Researcher: The target is a LuxR-type helix-turn-helix domain protein from Kitasatospora, possibly just one domain of it. The site is a surface of helices and neighbouring loops.

Target sequence: MTAADQQDAVHLTRLRDLTAQEHKLAVLVATGIGPRGIAAAPGPYRSTEAARKAVEALLRRTGARTRPQLSGWMAAAGLISAPIDTEGVAAARSGLPPRCLTILYGWADGLTTEAVARVLGLGAAQKSMAAYLRTLFLRLGVWSPEEAVVVGVLTGLVEPAPPGEAAS

Starting antibody Fv: VH: QVQLVQSGAEVKKPGSSVKVSCKASGGTFSDLIISWVRQAPGQGLEWMGRIMISRGRPNYAQKFQGRVTITADESTSTAYMELSSLRSEDTAVYYCASENLNTNSWGDGLAIWGQGTMVTVSS VL: DIQMTQSPSSLSASVGDRVTITCRASQGIDSYLAWYQQKPGKAPKLLIYDADTLHTGVPSRFSGSGSGTDFTFTISSLQPEDIATYYCQQSDPRDMTFGGGTKVEIK

Predicted starting complex, target first:
């Protein structure tokens, strides 16, 4: 058993050891809603601040750097599913530009949208980044980075990496 | 040239739900993204959410998450917004508005508006 | 959600004056910003989209500029029919938020 295999096993254990409440929170996060929306949804998080702290704690407990990264990991482990028309997504994949895939890979790896824009060299060309985001979201039938990564994982567009050295 | 026509005014009791309709004509319904925007008397505009018609995929403002449901029926070219657990502060005019999915003009804004539906929540 | 801070909340100006309204986004939104005019009892009317593009039929005295986080809406010569409330709105793919509005009145 290699060091990489041991790291994979610890990672999967952390995801599988989430409480039922933490798992429900991860499902809400995967829909792309923020802390205010989580507080408005049925559940134990009665204020925006309580929801924010719970999400922060969930990210820390799982070792995820960002919400999209956690959502991708949960999807790859079979711990959440897409409520999305997978046939419609499969039909839309054939036209996805390479830079849209780079965005998807970056989010799955825990990069922020700003960090991915820097990887793409798009700092001064902000219209280009927003156009790629629109294309990616409309092609995948999603409205958030979290949903995009989940769909990307479930349709095979991206394979999330376990925690380790992150591209930054 | 798409036109949006909304259902009529409603009076509701606190704790109930309201479902407002928005019928589209004069274009291709599946090409639309339909937004819902409300305005309380004397107040500003408040975006509630939208739906990508071709995918049946809604997206909600965080404030309304858990209380709003946005749907569409392609067979009747009609979008719906349902708001539950009504309170007096939900008294407002509710608008539907659209942008066109088929253009790469992401920033076209909400060019087409329904006439508005007054929803009054009182005992 | 991206917050849109619109200023001023109200202003009074004379006919013929240049009027300027600003919006600031809490995050970069590229040029995906629209400006709306709303008169009492009416639905909002799109004036400008993509930060600087006039919607069909909008008079040339209206203009917009900006990108990233800072945006400006200008009426070059205020007319009596321009009495209204003006709203900015970001349309970045993540959400669609309105500014708080600016009520424009004639002195």
């Amino acid at each position: 058993m290699t060091a990489a295999d041991q790291q994979d096993a610890v990672h999967l254990t952390r995801l599988r050891d989430l409480t039922a409440q933490e798992h429900k929170l991860a499902v809400l996060v995967a829909t792309g809603i923020g802390p205010r929306g989580i507080a408005a949804a049925p559940g134990p998080y009665r204020s925006t601040e309580a929801a924010r702290k719970a999400v922060e704690a969930l990210l820390r407990r799982t070792g995820a750097r960002t919400r999209p990264q956690l959502s991708g990991w949960m999807a790859a482990a079979g711990l959440i599913s897409a409520p999305i028309d997978t046939e419609g997504v499969a039909a839309a994949r054939s036209g996805l530009p390479p830079r849209c895939l780079t965005i998807l890979y970056g989010w799955a790896d825990g990069l922020t949208t700003e960090a991915v824009a820097r990887v793409l060299g798009l700092g001064a060309a902000q219209k280009s980044m927003a156009a790629y985001l629109r294309t990616l979201f409309l092609r995948l039938g999603v409205w958030s980075p979290e949903e995009a990564v989940v769909v990307g994982v479930l349709t095979g567009l991206v394979e999330p990496a376990p925690p380790g050295e992150a591209a930054s | 040239q798409v036109q949006l026509v909304q259902s009529g005014a409603e009076v509701k009791k606190p704790g109930s739900s309201v479902k407002v309709s928005c019928k589209a004509s004069g274009g291709t319904f599946s090409d639309l993204i339909i937004s819902w925007v409300r305005q309380a008397p004397g107040q500003g505009l408040e975006w509630m959410g939208r739906i990508m018609i071709s995918r049946g995929r809604p997206n909600y403002a965080q404030k309304f998450q858990g209380r709003v449901t946005i749907t569409a029926d392609e067979s009747t070219s009609t979008a719906y917004m349902e708001l539950s657990s009504l309170r007096s502060e939900d008294t407002a005019v509710y608008y539907c508005a659209s942008e066109n999915l088929n253009t790469n003009s992401w920033g076209d804004g909400l060019a087409i508006w329904g006439q508005g539906t007054m929803v009054t929540v009182s005992s | 959600d991206i917050q849109m801070t619109q200023s001023p909340s109200s202003l009074s100006a004379s006919v013929g004056d240049r009027v300027t309204i600003t919006c600031r986004a809490s995050q970069g939104i590229d040029s995906y910003l629209a400006w709306y005019q709303q008169k009492p009892g009416k639905a909002p009317k799109l004036l400008i989209y993509d930060a600087d593009t006039l919607h069909t039929g909008v008079p040339s005295r209206f203009s917009g500029s900006g990108s990233g986080t800072d945006f400006t809406f200008t009426i070059s010569s205020l007319q009596p029919e321009d009495i209204a409330t003006y709203y900015c709105q970001q349309s970045d793919p993540r959400d669609m938020t309105f500014g708080g509005g600016t009520k424009v009145e004639i002195k």

Modeller: All structures and outcomes here are computed, with binding judged by a model's score for the interface, not measured. Numbering is sequential along each chain. HC and LC mark the antibody's heavy and light chains; unmarked residues are the target's.

Researcher: What do HC R55N in CDR-H2 and HC E99Y in CDR-H3 do?

Modeller: The starting design, our baseline, has no reliable pose, so its residues have no assignable contacts. This variant is a poorer predicted binder, and its placement is uncertain too.

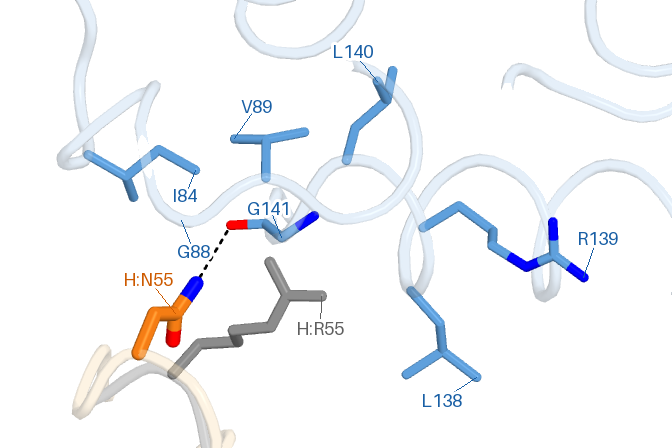
HC R55N near target L138, R139 and G141, with the old side chain gray, the new one orange and target residues blue. The close-ups each come from a single predicted structure, whose polar contacts are dashed; the text counts only contacts that most of the models share.

Researcher: How about HC I33P, R57G and W106F, one in each heavy CDR, with LC D50N?

Modeller: A predicted loss, again without a settled pose. Proline and glycine may disturb the loop shapes, but that is conjecture.

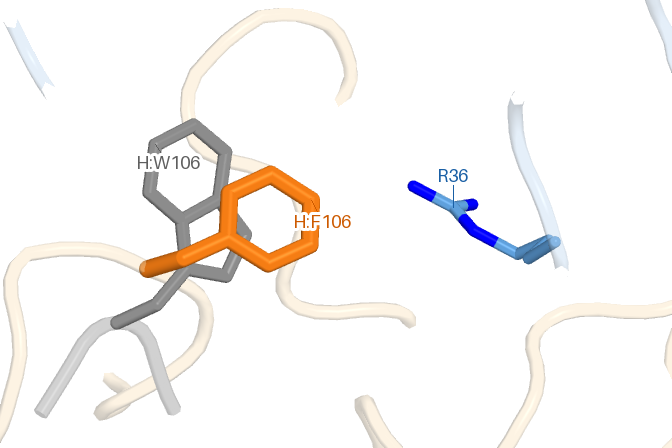
HC W106F and target R36, with the old binder laid onto the new pose.

Researcher: And HC R50Y in CDR-H2 with HC L101T in CDR-H3?

Modeller: The pair is expected to hurt. No dependable contacts emerge to say why.

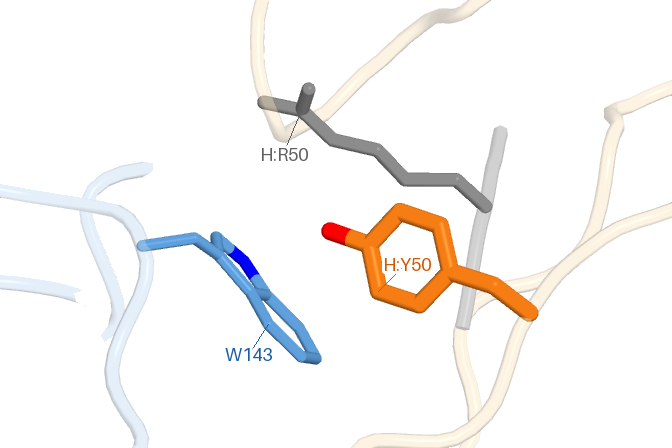
HC R50Y beside target W143.

Researcher: Suppose the charges change, with HC R57E, HC L101R and, in CDR-L1, LC D30E?

Modeller: That is inferior by the score, and the antibody's position remains unresolved.

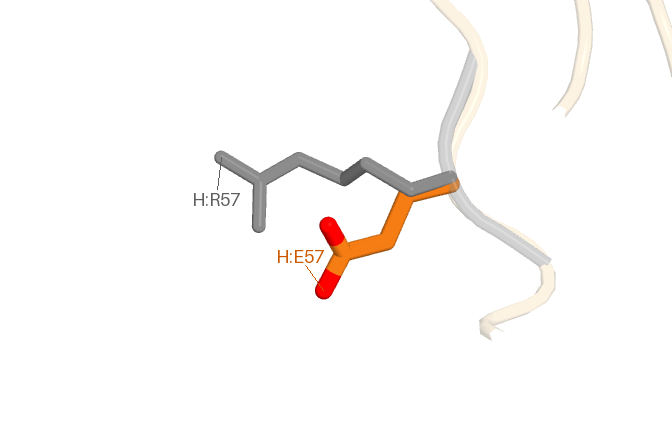
HC R57E, with the old binder laid onto the new pose and no target residue close enough to draw.

Researcher: What about HC R55N and T103R with LC S31D and P93G?

Modeller: Another predicted loss with no trustworthy pose. HC R55N recurs, but never alone, so it cannot be singled out.

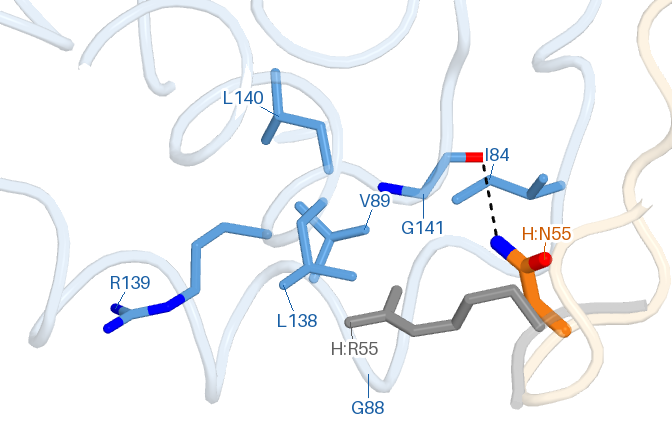
HC R55N near target L138, R139 and G141.

Researcher: Take HC R57W, HC L101Y and LC Y32L.

Modeller: They make a poorer predicted binder. The new aromatic rings yield no convincing placement.

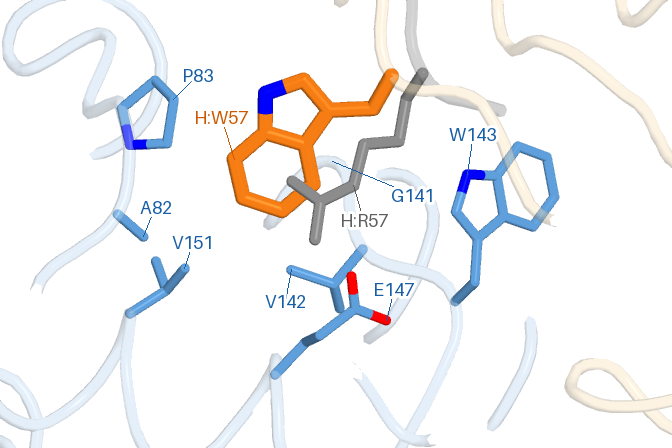
HC R57W near target G141, W143 and E147.

Researcher: What happens with HC R50K, HC L101I and LC Y32I?

Modeller: By the score it is about level, so the baseline stays. A credible pose does appear: HC K50 rests against W143, HC I101 grazes L138, and LC I32 sits on A130.

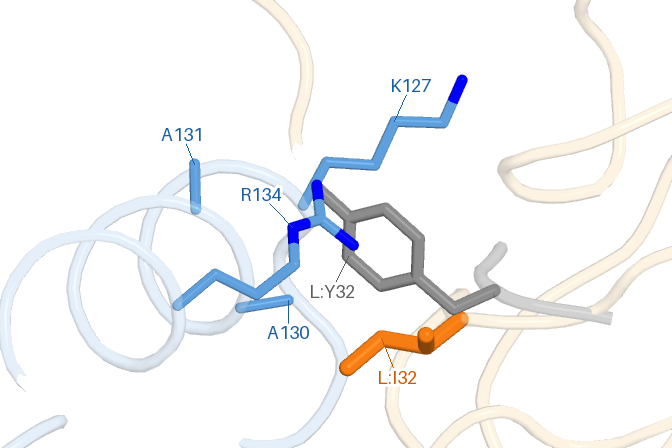
LC Y32I near target K127, A130 and R134.

Researcher: And HC I33Y, N59R and L101P with LC D30R?

Modeller: These are expected to hurt. With neither design reliably placed, contacts offer no explanation.

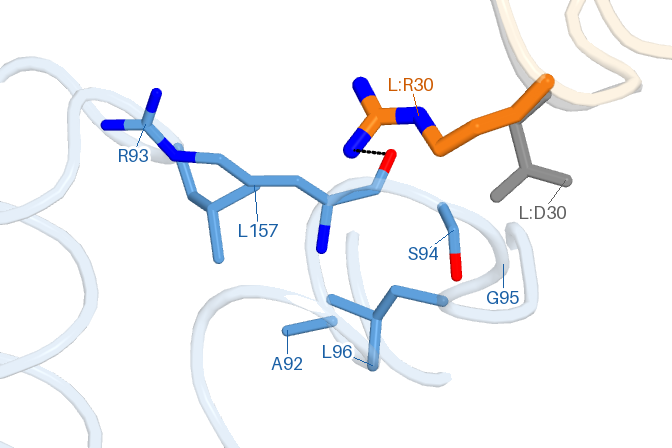
LC D30R near target R93, S94 and L96, with the old binder laid onto the new pose.

Researcher: How do HC I51Y, M52F and T103S fare with LC D50E?

Modeller: The variant is inferior by the score and has no clear pose. Adjacent rings might crowd CDR-H2, though nothing isolates that.

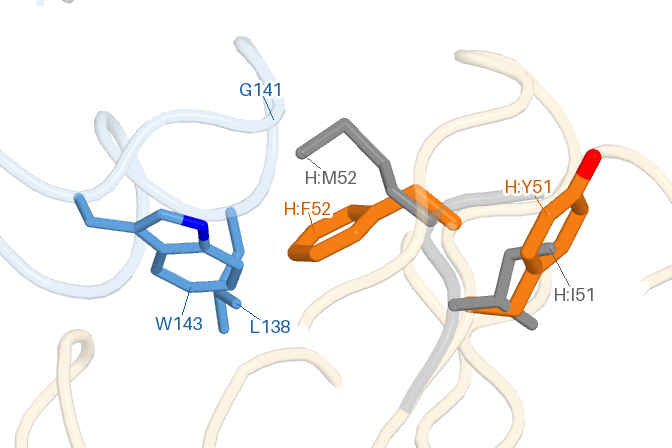
HC M52F and I51Y near target L138, G141 and W143, with the old binder laid onto the new pose.

Researcher: What of HC M52R with HC L101E?

Modeller: Charging these two hydrophobic positions gives a predicted loss. The pose stays uncertain, and so does the cause.

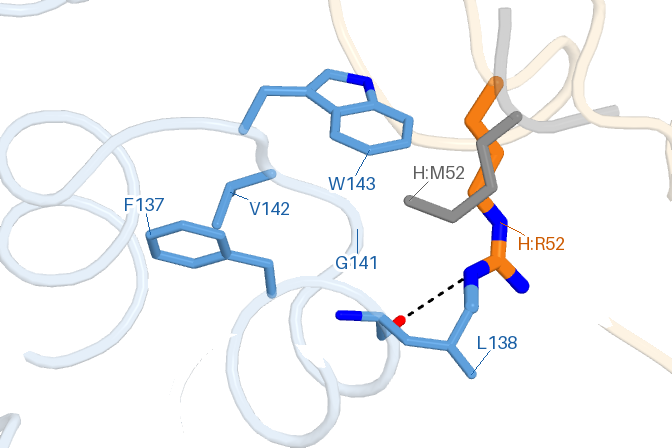
HC M52R near target F137, L138 and W143.

Researcher: And HC L101I with LC D30L?

Modeller: This is a better predicted binder and becomes the baseline. It has a defined pose, with HC I101 against L138 and LC L30 against Q126, M129 and A130. Aliphatic side chains plausibly suit these largely nonpolar spots. Both variants with a pose so far share HC I101, though neither tests it alone.

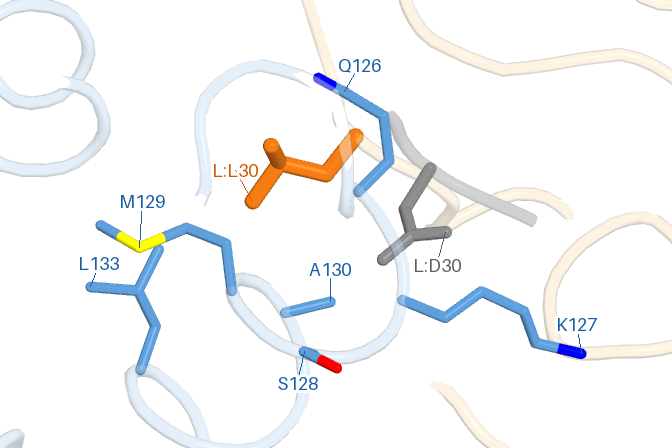
LC D30L near target Q126, M129 and A130.

Researcher: From there, what about HC D108W in CDR-H3 and LC T53D in CDR-L2?

Modeller: HC D108 has no consistent partner, and LC T53 only brushes K127. The pair brings a predicted gain, and both carry forward. HC W108 lies against R134, LC D53 forms a salt bridge with K127, and HC M52 now reaches L138. The ring against arginine and the paired charges could each contribute.

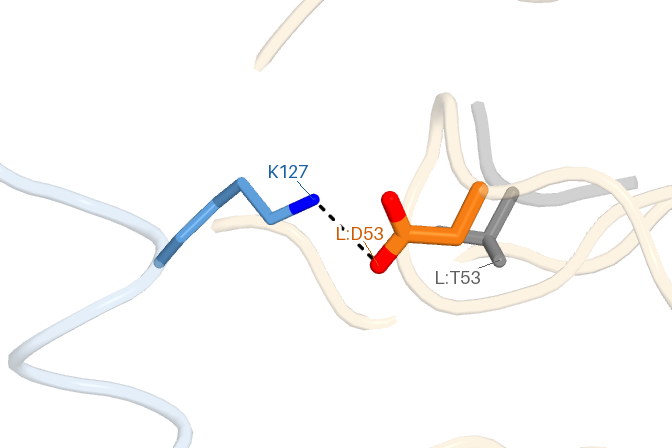
LC T53D beside target K127.

Researcher: What if HC I101F and LC S31D accompany the reversion LC D53T?

Modeller: HC I101 leans on L138, while LC S31 touches K127 and LC D53 pairs with its charge. The predicted loss is large, so the baseline stands. HC F101 hardly meets L138, LC D31 skims Q126, and LC T53 skims K127. LC D50 also loses its salt bridge to K127, LC L30 leaves A130, and LC S67 leaves Q126. Losing the bridges probably matters, and the new aspartate does not replace them, but phenylalanine may also fit poorly.

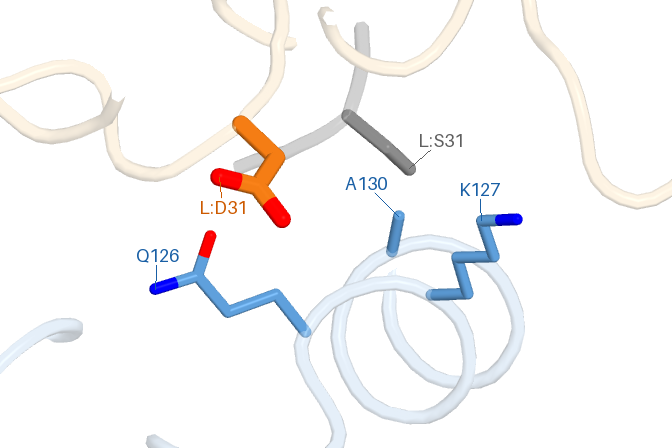
LC S31D near target Q126, K127 and A130.

Researcher: What does HC W106R do alone?

Modeller: This CDR-H3 tryptophan makes no lasting target contact. The mutation is expected to help and joins the baseline. Yet HC R106 sits near the likewise positive K127, and LC D50 stops packing against that lysine. In the framework, HC Q62 gains a hydrogen bond to the G34 backbone and HC Q65 meets I33. The local contacts do not explain the result; the effect may be indirect.

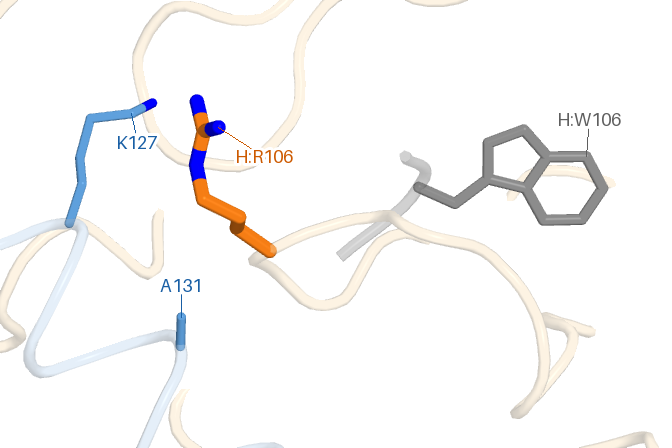
HC W106R near target K127 and A131, with the old binder laid onto the new pose.

Researcher: Consider HC R57S and S105T with LC S31T and Y32I.

Modeller: HC R57 has a backbone hydrogen bond to W143 and a salt bridge to E147, and HC S105 grazes R134. LC S31 touches K127. LC Y32 lies against A130 and L133 and hydrogen-bonds to the backbone of A130 and R134.

The variant is superior by the score and becomes the baseline. HC S57 gives up the bridge, keeps the W143 bond and adds one to the G141 backbone. HC T105 and N104 make backbone hydrogen bonds with R134. LC T31 covers Q126 and K127, LC I32 retains only A130, and LC G68 bonds to Q126 through its backbone as LC S67 withdraws. Smaller side chains at HC 57 and LC 32 may allow a closer approach, but the credit cannot be divided.

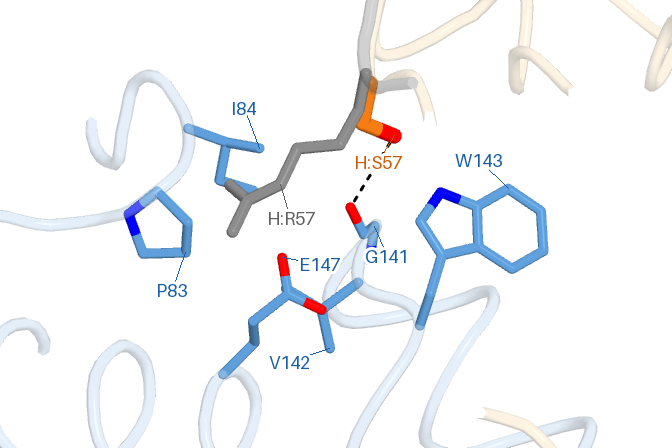
HC R57S near target G141, W143 and E147.

Researcher: And HC R55K and P58I with LC D92Y in CDR-L3?

Modeller: HC R55 rests on G141 and hydrogen-bonds to the R139 backbone, HC P58 brushes W143, and LC D92 has no regular partner. Together the mutations give a predicted gain and are kept.

HC K55 retains only the G141 contact, and HC I58 still just brushes W143. LC Y92 hydrogen-bonds to T113 and settles against L133 and F137. HC W108 also reaches those two and bonds to the A130 backbone. Meanwhile HC S57 loses its W143 bond and HC Q62 leaves G34. Aromatic cover over L133 and F137 is the likeliest benefit, although no variant isolates it.

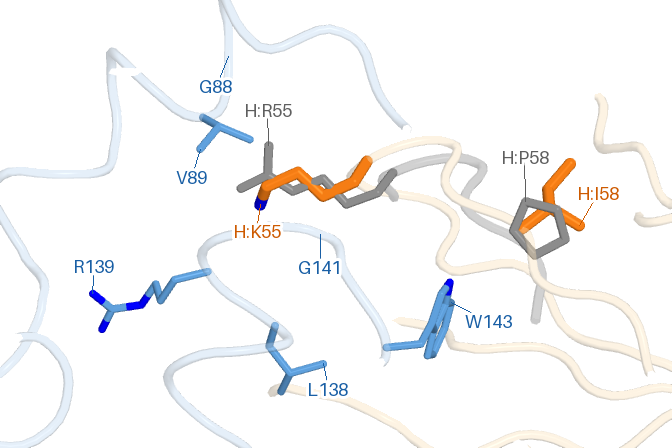
HC R55K and P58I near target R139, G141 and W143.

Researcher: Which design is best overall?

Modeller: That last variant, a far better predicted binder than the start, with a confidently modelled interface.

Final sequences: VH: QVQLVQSGAEVKKPGSSVKVSCKASGGTFSDLIISWVRQAPGQGLEWMGRIMISKGSINYAQKFQGRVTITADESTSTAYMELSSLRSEDTAVYYCASENINTNTRGWGLAIWGQGTMVTVSS VL: DIQMTQSPSSLSASVGDRVTITCRASQGILTILAWYQQKPGKAPKLLIYDADDLHTGVPSRFSGSGSGTDFTFTISSLQPEDIATYYCQQSYPRDMTFGGGTKVEIK

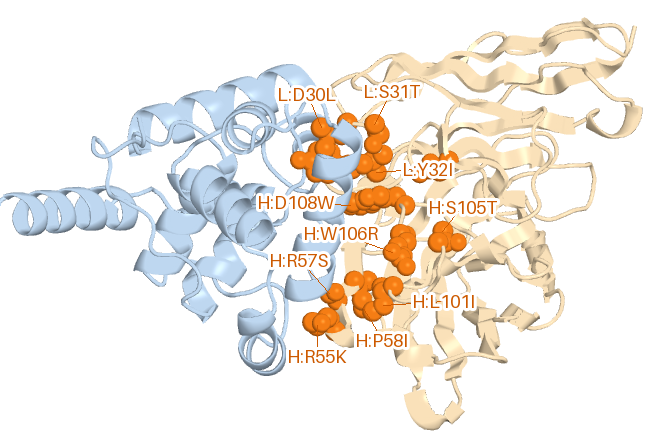
The whole final complex, with the target pale blue, the binder pale orange and side chains that differ from the start as orange spheres.

Researcher: So what does this target want from a binder?

Modeller: The predictions favor nonpolar cover along the helix from A130 to L138: aliphatic side chains at LC 30, LC 32 and HC 101, and aromatic ones at HC 108 and LC 92 over L133 and F137. They favor acids facing the basic residues, with LC D52 and D53 at K127 and HC E99 at R134.

HC I33, R50, M52 and N59 surround W143, while a small polar residue at HC 57 bonds to the G141 backbone. At the edge, LC D1, Q3 and R94 engage the stretch from T31 to G37.

They argue against removing the acid at LC 53, putting rings or charges at HC 101, or placing charges at LC 30. Those mutations all come in combinations, so these cautions are tentative.